Designing a minibinder against a 2'-5' RNA ligase

The target is a 2'-5' RNA ligase from Eubacteriales.

Target sequence: MRYVIVCVVKGEAGDFNNNLRKDILKRFNAKSSKLPAHFTIKAPFEYDGSIIDLENNLEEFCKREKGQSFRLSRCDHFDNRVIYMEVDMSKEGKMLHDRLIEEIDKSSYINFTKTDGKDKVFHVTLSSKKLSPIYEEVWNYVNQYEFDFKCKFDNITIYKWEENTWKTYREFLLSL

Starting binder sequence: MKLDLEKILEYVDEADIIEQFDFMLDEGYTDKEIVEQYVSDNGLLSKKEKEYIEEYGIDKEDFGYSVLYLYYNEFDN

Computed backbone of the complex, before any changes:
């Protein structure tokens, strides 16, 4: 069974990202993720056993931790391979994330690589698949939008890969 | 060390590989990082893929790069 752990970007910010990704598909024939607008906490992992220990740990984590702030106000890129909305994470949000990675690491079936831990660049992807040949067009297109969203790191959401899509497995809410 | 790509196709699920590798591209992974994540312990290898690798004594890294080649060149991308 395959799982991924994300923070879902909700509200107007999430709607903006979701709609812009649909618009990019229509204009440029560039597909995007089947997940809603999000930033990744733990990249997909495969495990056939029970994840109840992870679920219990996340439930207890969310009882003792509070949601934190981040801001989405500009696009950025990894070379010509990915265009994304930059996550301007609050200091408190970064610390929350790092404690969360430590909590997830308690599960023996979850491994972190260098690209999948505390040193990651937070981002909310707009385009990546087959982007390089059309990078300049897509970059110029998305940069015509001005936006400034104040967002909350207020959920830890596990998706499960089933029936060729990501389905919500469980959402854990951080109180504000 | 060239692996038999037609044999590998018997063990991989194209739709599954496309989604896994698409996700890692979204995260900004390089080709090397994609392969490392795919074949690592507790990574993204299916049971069927692990059995193939074990049965034929295949190098995990060579298998991973062969699947990445299929992803870029043969799969519906």
């Amino acid at each position: 069974m395959r799982y991924v752990i994300v923070c879902v970007v909700k509200g107007e910010a999430g709607d903006f990202n979701n709609n812009l990704r649909k618009d990019i598909l229509k204009r440029f024939n560039a597909k995007s993720s089947k997940l809603p607008a999000h930033f990744t906490i733990k990249a997909p992992f495969e495990y056939d056993g029970s994840i109840i220990d992870l679920e219990n740990n996340l439930e207890e984590f969310c009882k003792r931790e509070k949601g934190q702030s981040f801001r989405l106000s500009r696009c950025d890129h990894f070379d010509n391979r990915v265009i994304y909305m930059e996550v301007d994470m609050s200091k408190e949000g970064k610390m929350l994330h790092d404690r969360l990675i430590e909590e997830i690491d308690k599960s023996s079936y979850i491994n972190f690589t260098k690209t999948d831990g505390k040193d990651k660049v937070f981002h909310v992807t707009l385009s990546s698949k087959k982007l390089s040949p059309i990078y300049e067009e897509v970059w110029n297109y998305v940069n015509q939008y001005e936006f400034d969203f104040k967002c909350k790191f207020d959920n830890i959401t596990i998706y499960k890969w089933e029936e060729n899509t990501w389905k919500t497995y469980r959402e854990f809410l951080l109180s504000l | 060390m060239k692996l038999d790509l037609e044999k590998i196709l018997e063990y991989v699920d194209e739709a599954d590989i496309i989604e896994q590798f698409d996700f890692m591209l979204d995260e900004g992974y390089t080709d090397k990082e994609i392969v490392e994540q795919y074949v690592s312990d507790n990574g993204l290898l299916s049971k069927k893929e692990k059995e193939y690798i074990e049965e034929y004594g295949i190098d995990k890294e060579d298998f991973g790069y062969s699947v990445l080649y299929l992803y870029y060149n043969e799969f519906d991308n």

Every structure and binding effect described here is a computer prediction, not a measurement.

What does Tyr29Lys do in the loop after the binder's second helix? Prediction: the mutation is tolerated, and the starting design remains the incumbent, the best so far. Tyrosine rests against the target's Thr115, whereas lysine hydrogen-bonds to it, and both make a backbone hydrogen bond to target Arg81. Trading packing for a polar contact seems to come out even.

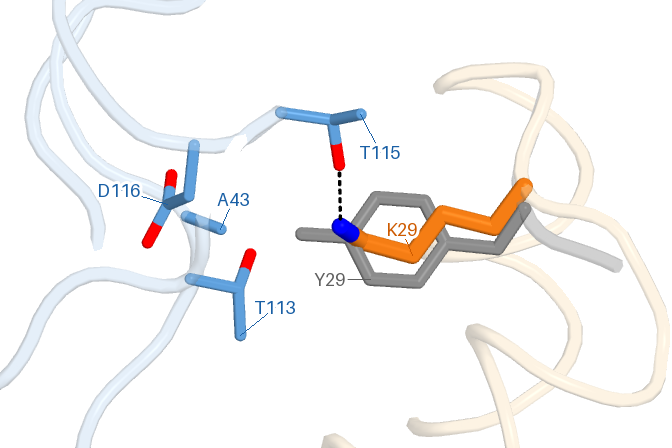
Tyr29Lys with target Ala43, Thr113, Thr115 and Asp116, showing the old side chain in gray, the new one in orange and target residues in blue. In every panel, a dashed line is a polar contact in that particular model; the discussion ignores those that don't recur across predictions.

How does Leu25Arg, in the binder's second helix, fare? Prediction: it is tolerated, with no gain over the incumbent. Leucine only grazes the target's Val82 and Ser128, so there is probably little to lose. Arginine brings its positive charge near target Arg81, but any repulsion appears too weak to matter.

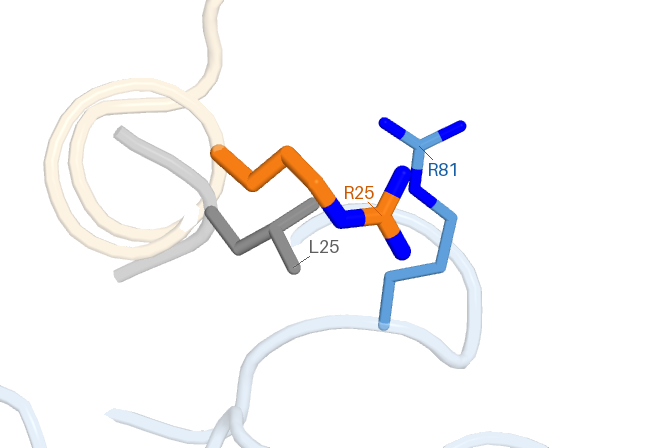
Leu25Arg with the target's Arg81.

What if Glu27Asp shortens an acidic side chain on the same helix? Prediction: this step is neutral, and the incumbent stays. Like glutamate, aspartate lies against the target's Thr40 and hydrogen-bonds to it. A carboxylate suits a threonine hydroxyl, and apparently either length can reach this one.

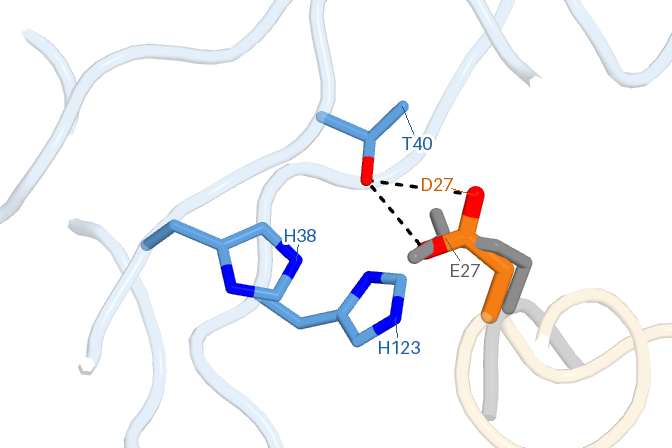
Glu27Asp with target residues His38, Thr40 and His123.

What comes of reversing the neighboring charge with Asp26Lys? Prediction: the reversal is tolerated but not adopted. Aspartate's hydrogen bond to target Ser128 gives way to one from lysine to target His38, and the longer chain also meets target Ser33. Backbone hydrogen bonds to the target's His123 and Thr125 persist, which may be why such different side chains both fit.

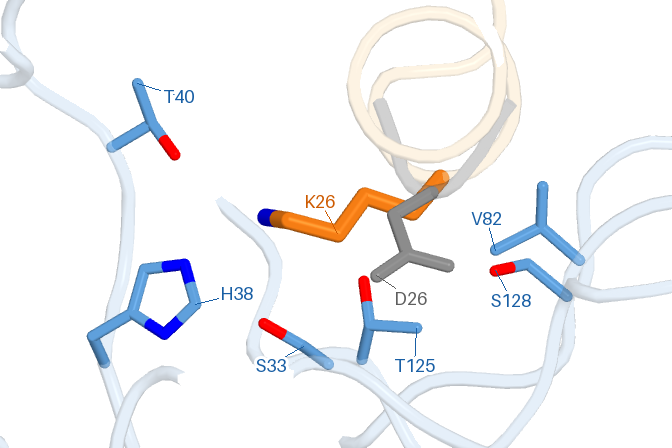
Asp26Lys with target residues including Ser33, His38, Thr125 and Ser128.

How about Glu19Asp, earlier in the second helix? Prediction: the shorter acid is tolerated, leaving the incumbent in place. The residue's salt bridge moves from the target's Lys34 to its Arg2, while contact with target Trp161 remains. One positive partner seems about as useful as the other.

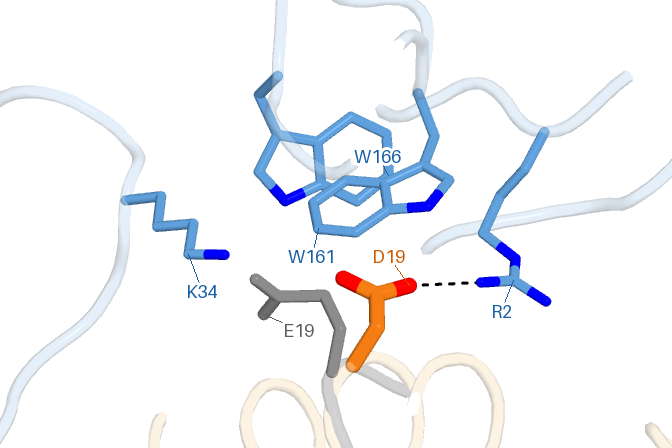
Glu19Asp with the target's Arg2, Lys34, Trp161 and Trp166.

What happens when Glu27Arg puts a positive charge at the end of that helix? Prediction: the mutation is severely damaging and is discarded. Glutamate hydrogen-bonds to target Thr40, but with arginine the binder cannot be placed reliably, so there are no new contacts to read. A long, positive side chain plausibly cannot fill the role of a hydrogen-bond acceptor here.

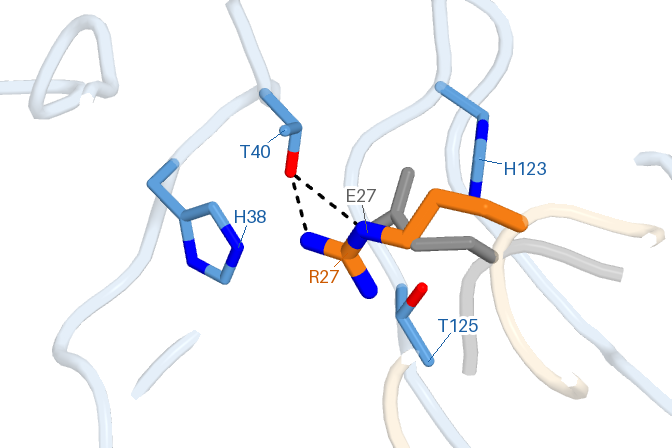
Glu27Arg with target His38, Thr40, His123 and Thr125.

And Glu27Pro, at the same position? Prediction: proline is damaging, so glutamate stays. The modelled complex is again too uncertain to interpret. Proline has no side-chain group that could hydrogen-bond to target Thr40, and its ring restricts the backbone, either of which could account for the result.

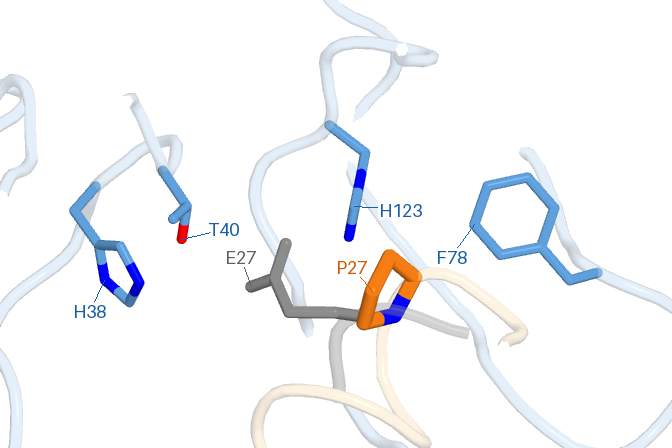
Glu27Pro with target His38, Thr40, Phe78 and His123.

What does Gly43Arg do in a later loop of the binder? Prediction: it is tolerated, and the incumbent is unchanged. Glycine hardly reaches the target's Glu46, while arginine hydrogen-bonds to the backbone of target Tyr109. Meanwhile binder Asp41 and Asn42 lose their contacts with target Asn111 and Tyr109, respectively, so gains and losses may cancel.

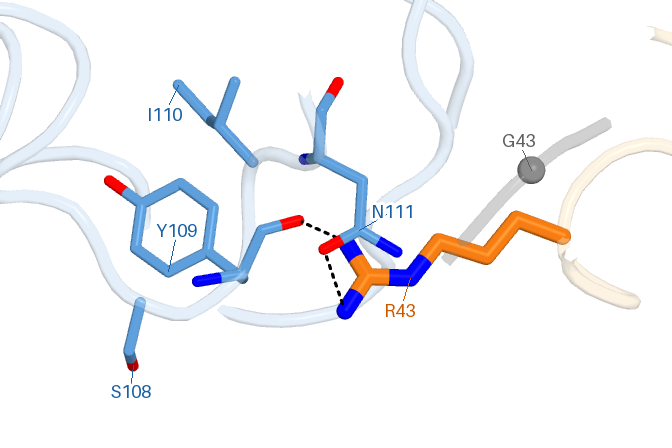
Gly43Arg with the target's Ser108, Tyr109, Ile110 and Asn111.

Does lengthening an acid in the second helix, with Asp22Glu, matter? Prediction: the step is neutral and is not carried forward. Both acids lie against target Lys129 and form a salt bridge with it. Elsewhere, binder Gly28 and Tyr29 lose their backbone hydrogen bonds to target Arg81, perhaps offset by a new salt bridge to it from binder Asp31.

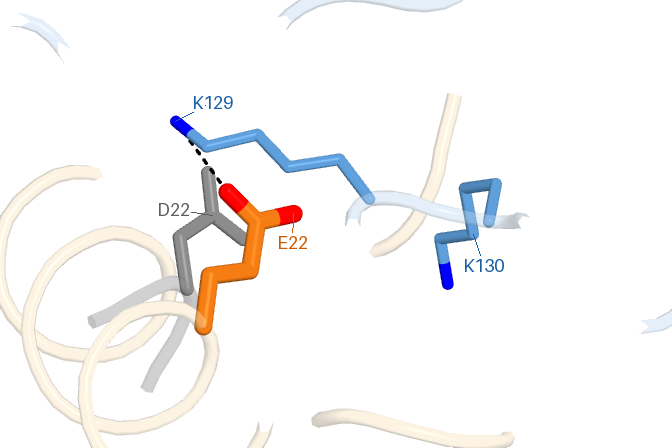
Asp22Glu with target Lys129 and Lys130.

What is the effect of Asn42Tyr, which puts an aromatic ring in a binder loop? Prediction: the mutation is strongly advantageous, and this design becomes the incumbent. Asparagine sits against the target's Tyr109, whereas tyrosine settles against its Asn111. A broad, rigid ring may cover this target loop better than a small amide can. The contacts alone do not explain so large a gain, especially as others disappear, including binder Asp41's backbone hydrogen bond to target Asn111.

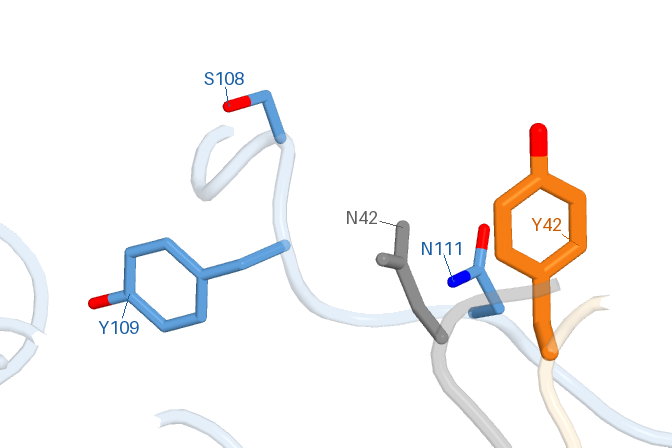
Asn42Tyr with the target's Ser108, Tyr109 and Asn111.

With Tyr42 now in the binder, how does Tyr29Leu fare? Prediction: leucine is advantageous and joins Tyr42 in a new incumbent. Before this step, binder Tyr29 both touches and hydrogen-bonds to target Thr115. Leucine gives that up and keeps only the backbone hydrogen bond to target Arg81. No new contact accounts for the improvement, though a compact hydrophobic side chain may suit the binder's loop better.

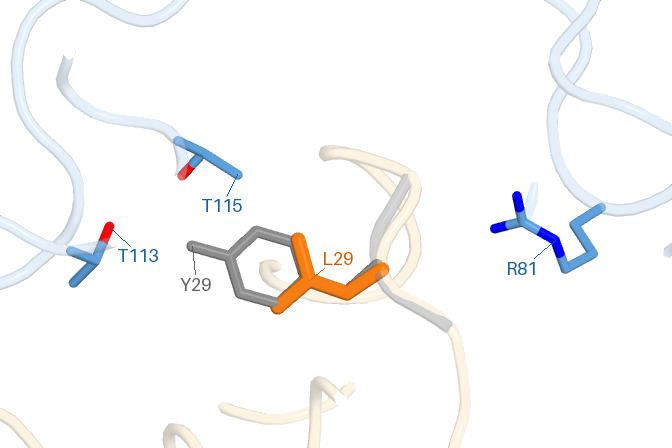
Tyr29Leu with target Arg81, Thr113 and Thr115.

What if Leu44Asp swaps a hydrophobic loop residue for an acid? Prediction: the swap is damaging, and leucine is retained. Leucine nestles against the target's Arg2, Pro44, Phe45 and Glu46. Aspartate replaces all of this with a salt bridge to Arg2, while binder Asp16 loses its own bridge to that arginine. The binder appears to sacrifice packing merely to relocate a charge pair.

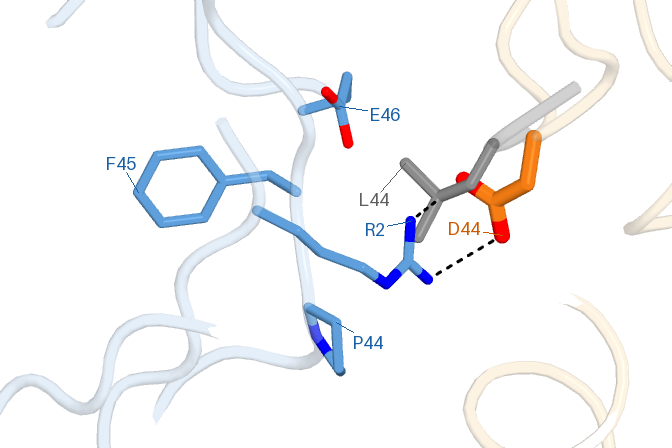
Leu44Asp with the target's Arg2, Pro44, Phe45 and Glu46.

How does Glu27Asn, a neutral amide at the end of the second helix, compare? Prediction: it is damaging, so the incumbent holds. The hydrogen bond and packing with target Thr40 vanish, and asparagine only brushes the target's Phe78 and His123. Binder Leu44 also slips off target Pro44 and Phe45. Since the similarly sized aspartate is tolerated in the starting design, charge probably matters more than length here.

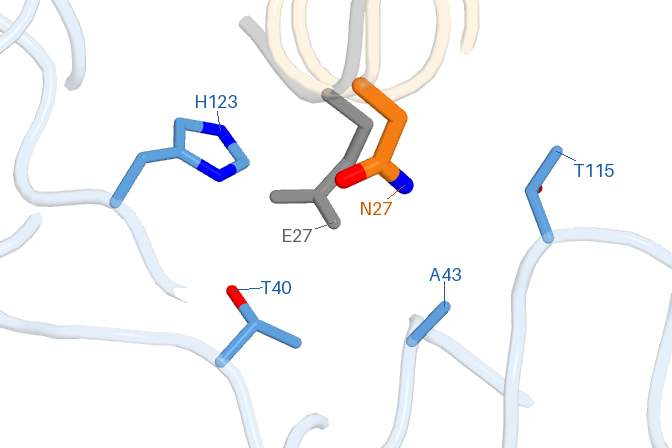
Glu27Asn with target Thr40, Ala43, Thr115 and His123.

What does Gln37Arg do in the binder's third helix? Prediction: this mutation is damaging and is dropped. Glutamine leans on target Thr113, and arginine hydrogen-bonds to it instead. Further away, binder Leu44 loses contact with the target's Arg2, Phe45 and Glu46, suggesting that making room for the longer side chain shifts the binder at a cost the new bond cannot repay.

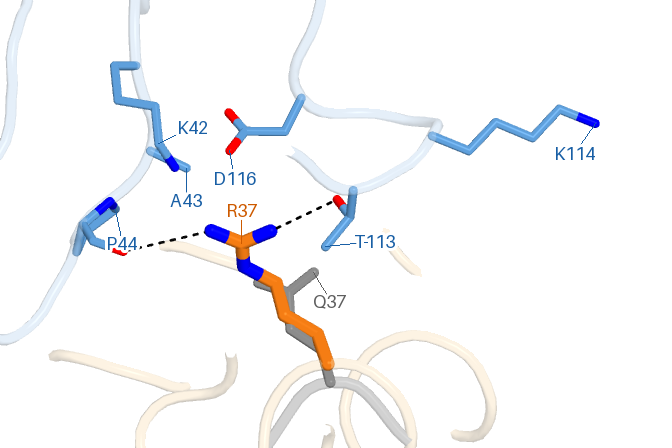
Gln37Arg with target residues including Lys42, Pro44, Thr113 and Lys114.

What follows when Asp22Asn removes a charge from the second helix? Prediction: the effect is severely damaging, and aspartate stays. Asparagine still touches target Lys129 but cannot form the salt bridge, and binder Leu44 comes away from the target's Arg2, Pro44 and Phe45. Given that glutamate keeps the bridge and is tolerated in the starting design, the negative charge looks like the important feature.

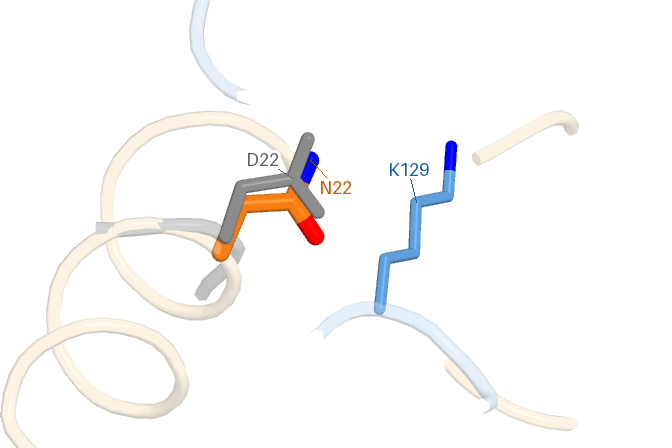
Asp22Asn with the target's Lys129.

What about Leu29Met, exchanging one hydrophobic loop residue for another? Prediction: methionine is strongly damaging, so the incumbent keeps leucine. The backbone hydrogen bond to target Arg81 survives, and methionine adds contact with target Thr115. Tyrosine and lysine reach that threonine too, so touching it seems to bring no reward in itself. The contacts leave the size of this setback unexplained.

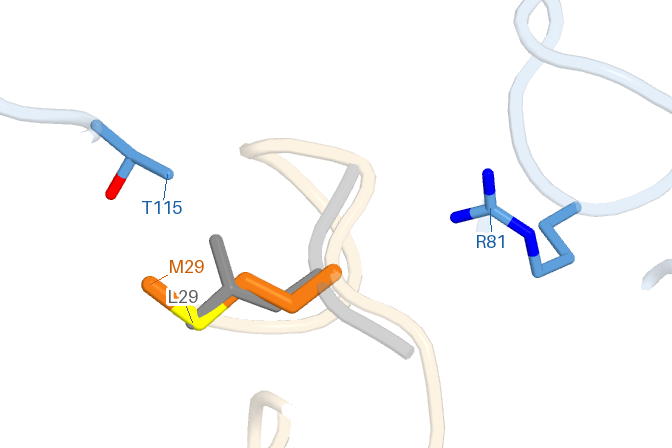
Leu29Met with target Arg81 and Thr115.

How does the binder respond when Tyr42Gln replaces the loop's ring with a flexible amide? Prediction: the step is damaging, and tyrosine remains. Glutamine keeps the contact with target Asn111 and even adds a hydrogen bond, yet binder Leu44 loses its hold on the target's Arg2, Pro44 and Phe45. The ring may therefore help by positioning the surrounding loop.

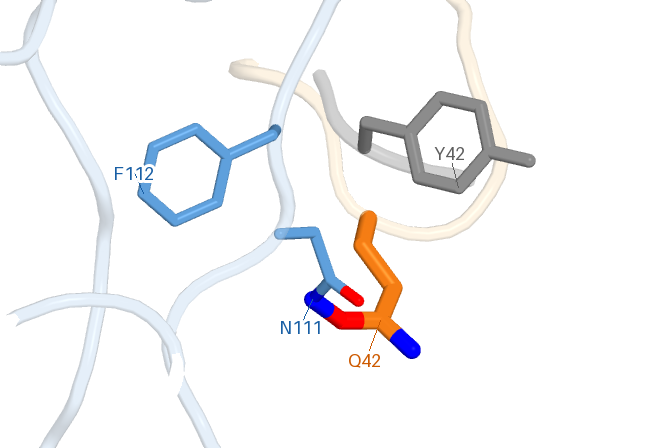
Tyr42Gln with the target's Asn111 and Phe112.

The best design overall carries Asn42Tyr and Tyr29Leu. Together they are predicted to be strongly advantageous over the start, and the interface is modelled with confidence.

Final binder sequence: MKLDLEKILEYVDEADIIEQFDFMLDEGLTDKEIVEQYVSDYGLLSKKEKEYIEEYGIDKEDFGYSVLYLYYNEFDN

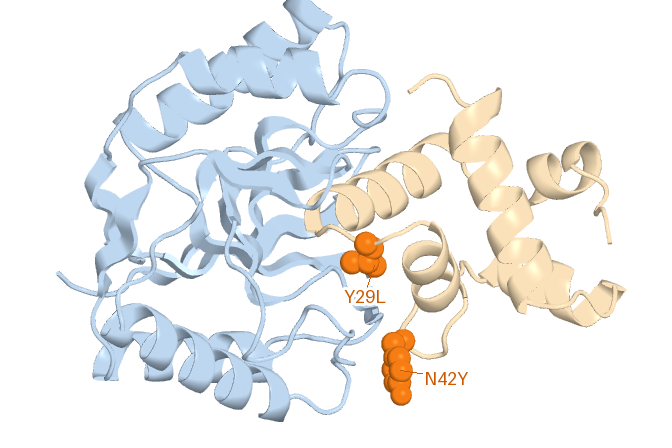
The whole final complex, with the target in pale blue, the binder in pale orange and side chains that differ from the start as orange spheres.

The predictions favor a binder whose second helix carries acids at positions 22 and 27, the first to pair with target Lys129 and the second to hydrogen-bond to target Thr40. Aspartate or glutamate serves at either. Between them, binder Phe23 lies against the target's Val4, Leu35, Thr40, Ala43 and Pro44. It looks like a hydrophobic anchor, although no step tests it. Binder positions 19, 25, 26 and 43 each tolerate the substitution tried, without benefit.

In the binder's loops, the predictions favor leucine at 29, tyrosine at 42 against target Asn111, and leucine at 44 against target Arg2, Pro44, Phe45 and Glu46. That last patch deserves watching, since several damaging mutations elsewhere also loosen it.

The choices to avoid, on these predictions, are asparagine at 22 or 27, arginine or proline at 27, methionine at 29, arginine at 37, glutamine at 42 and aspartate at 44. Against this target, a new hydrogen bond or salt bridge appears to be a poor trade when it costs the binder most of its packing at Leu44.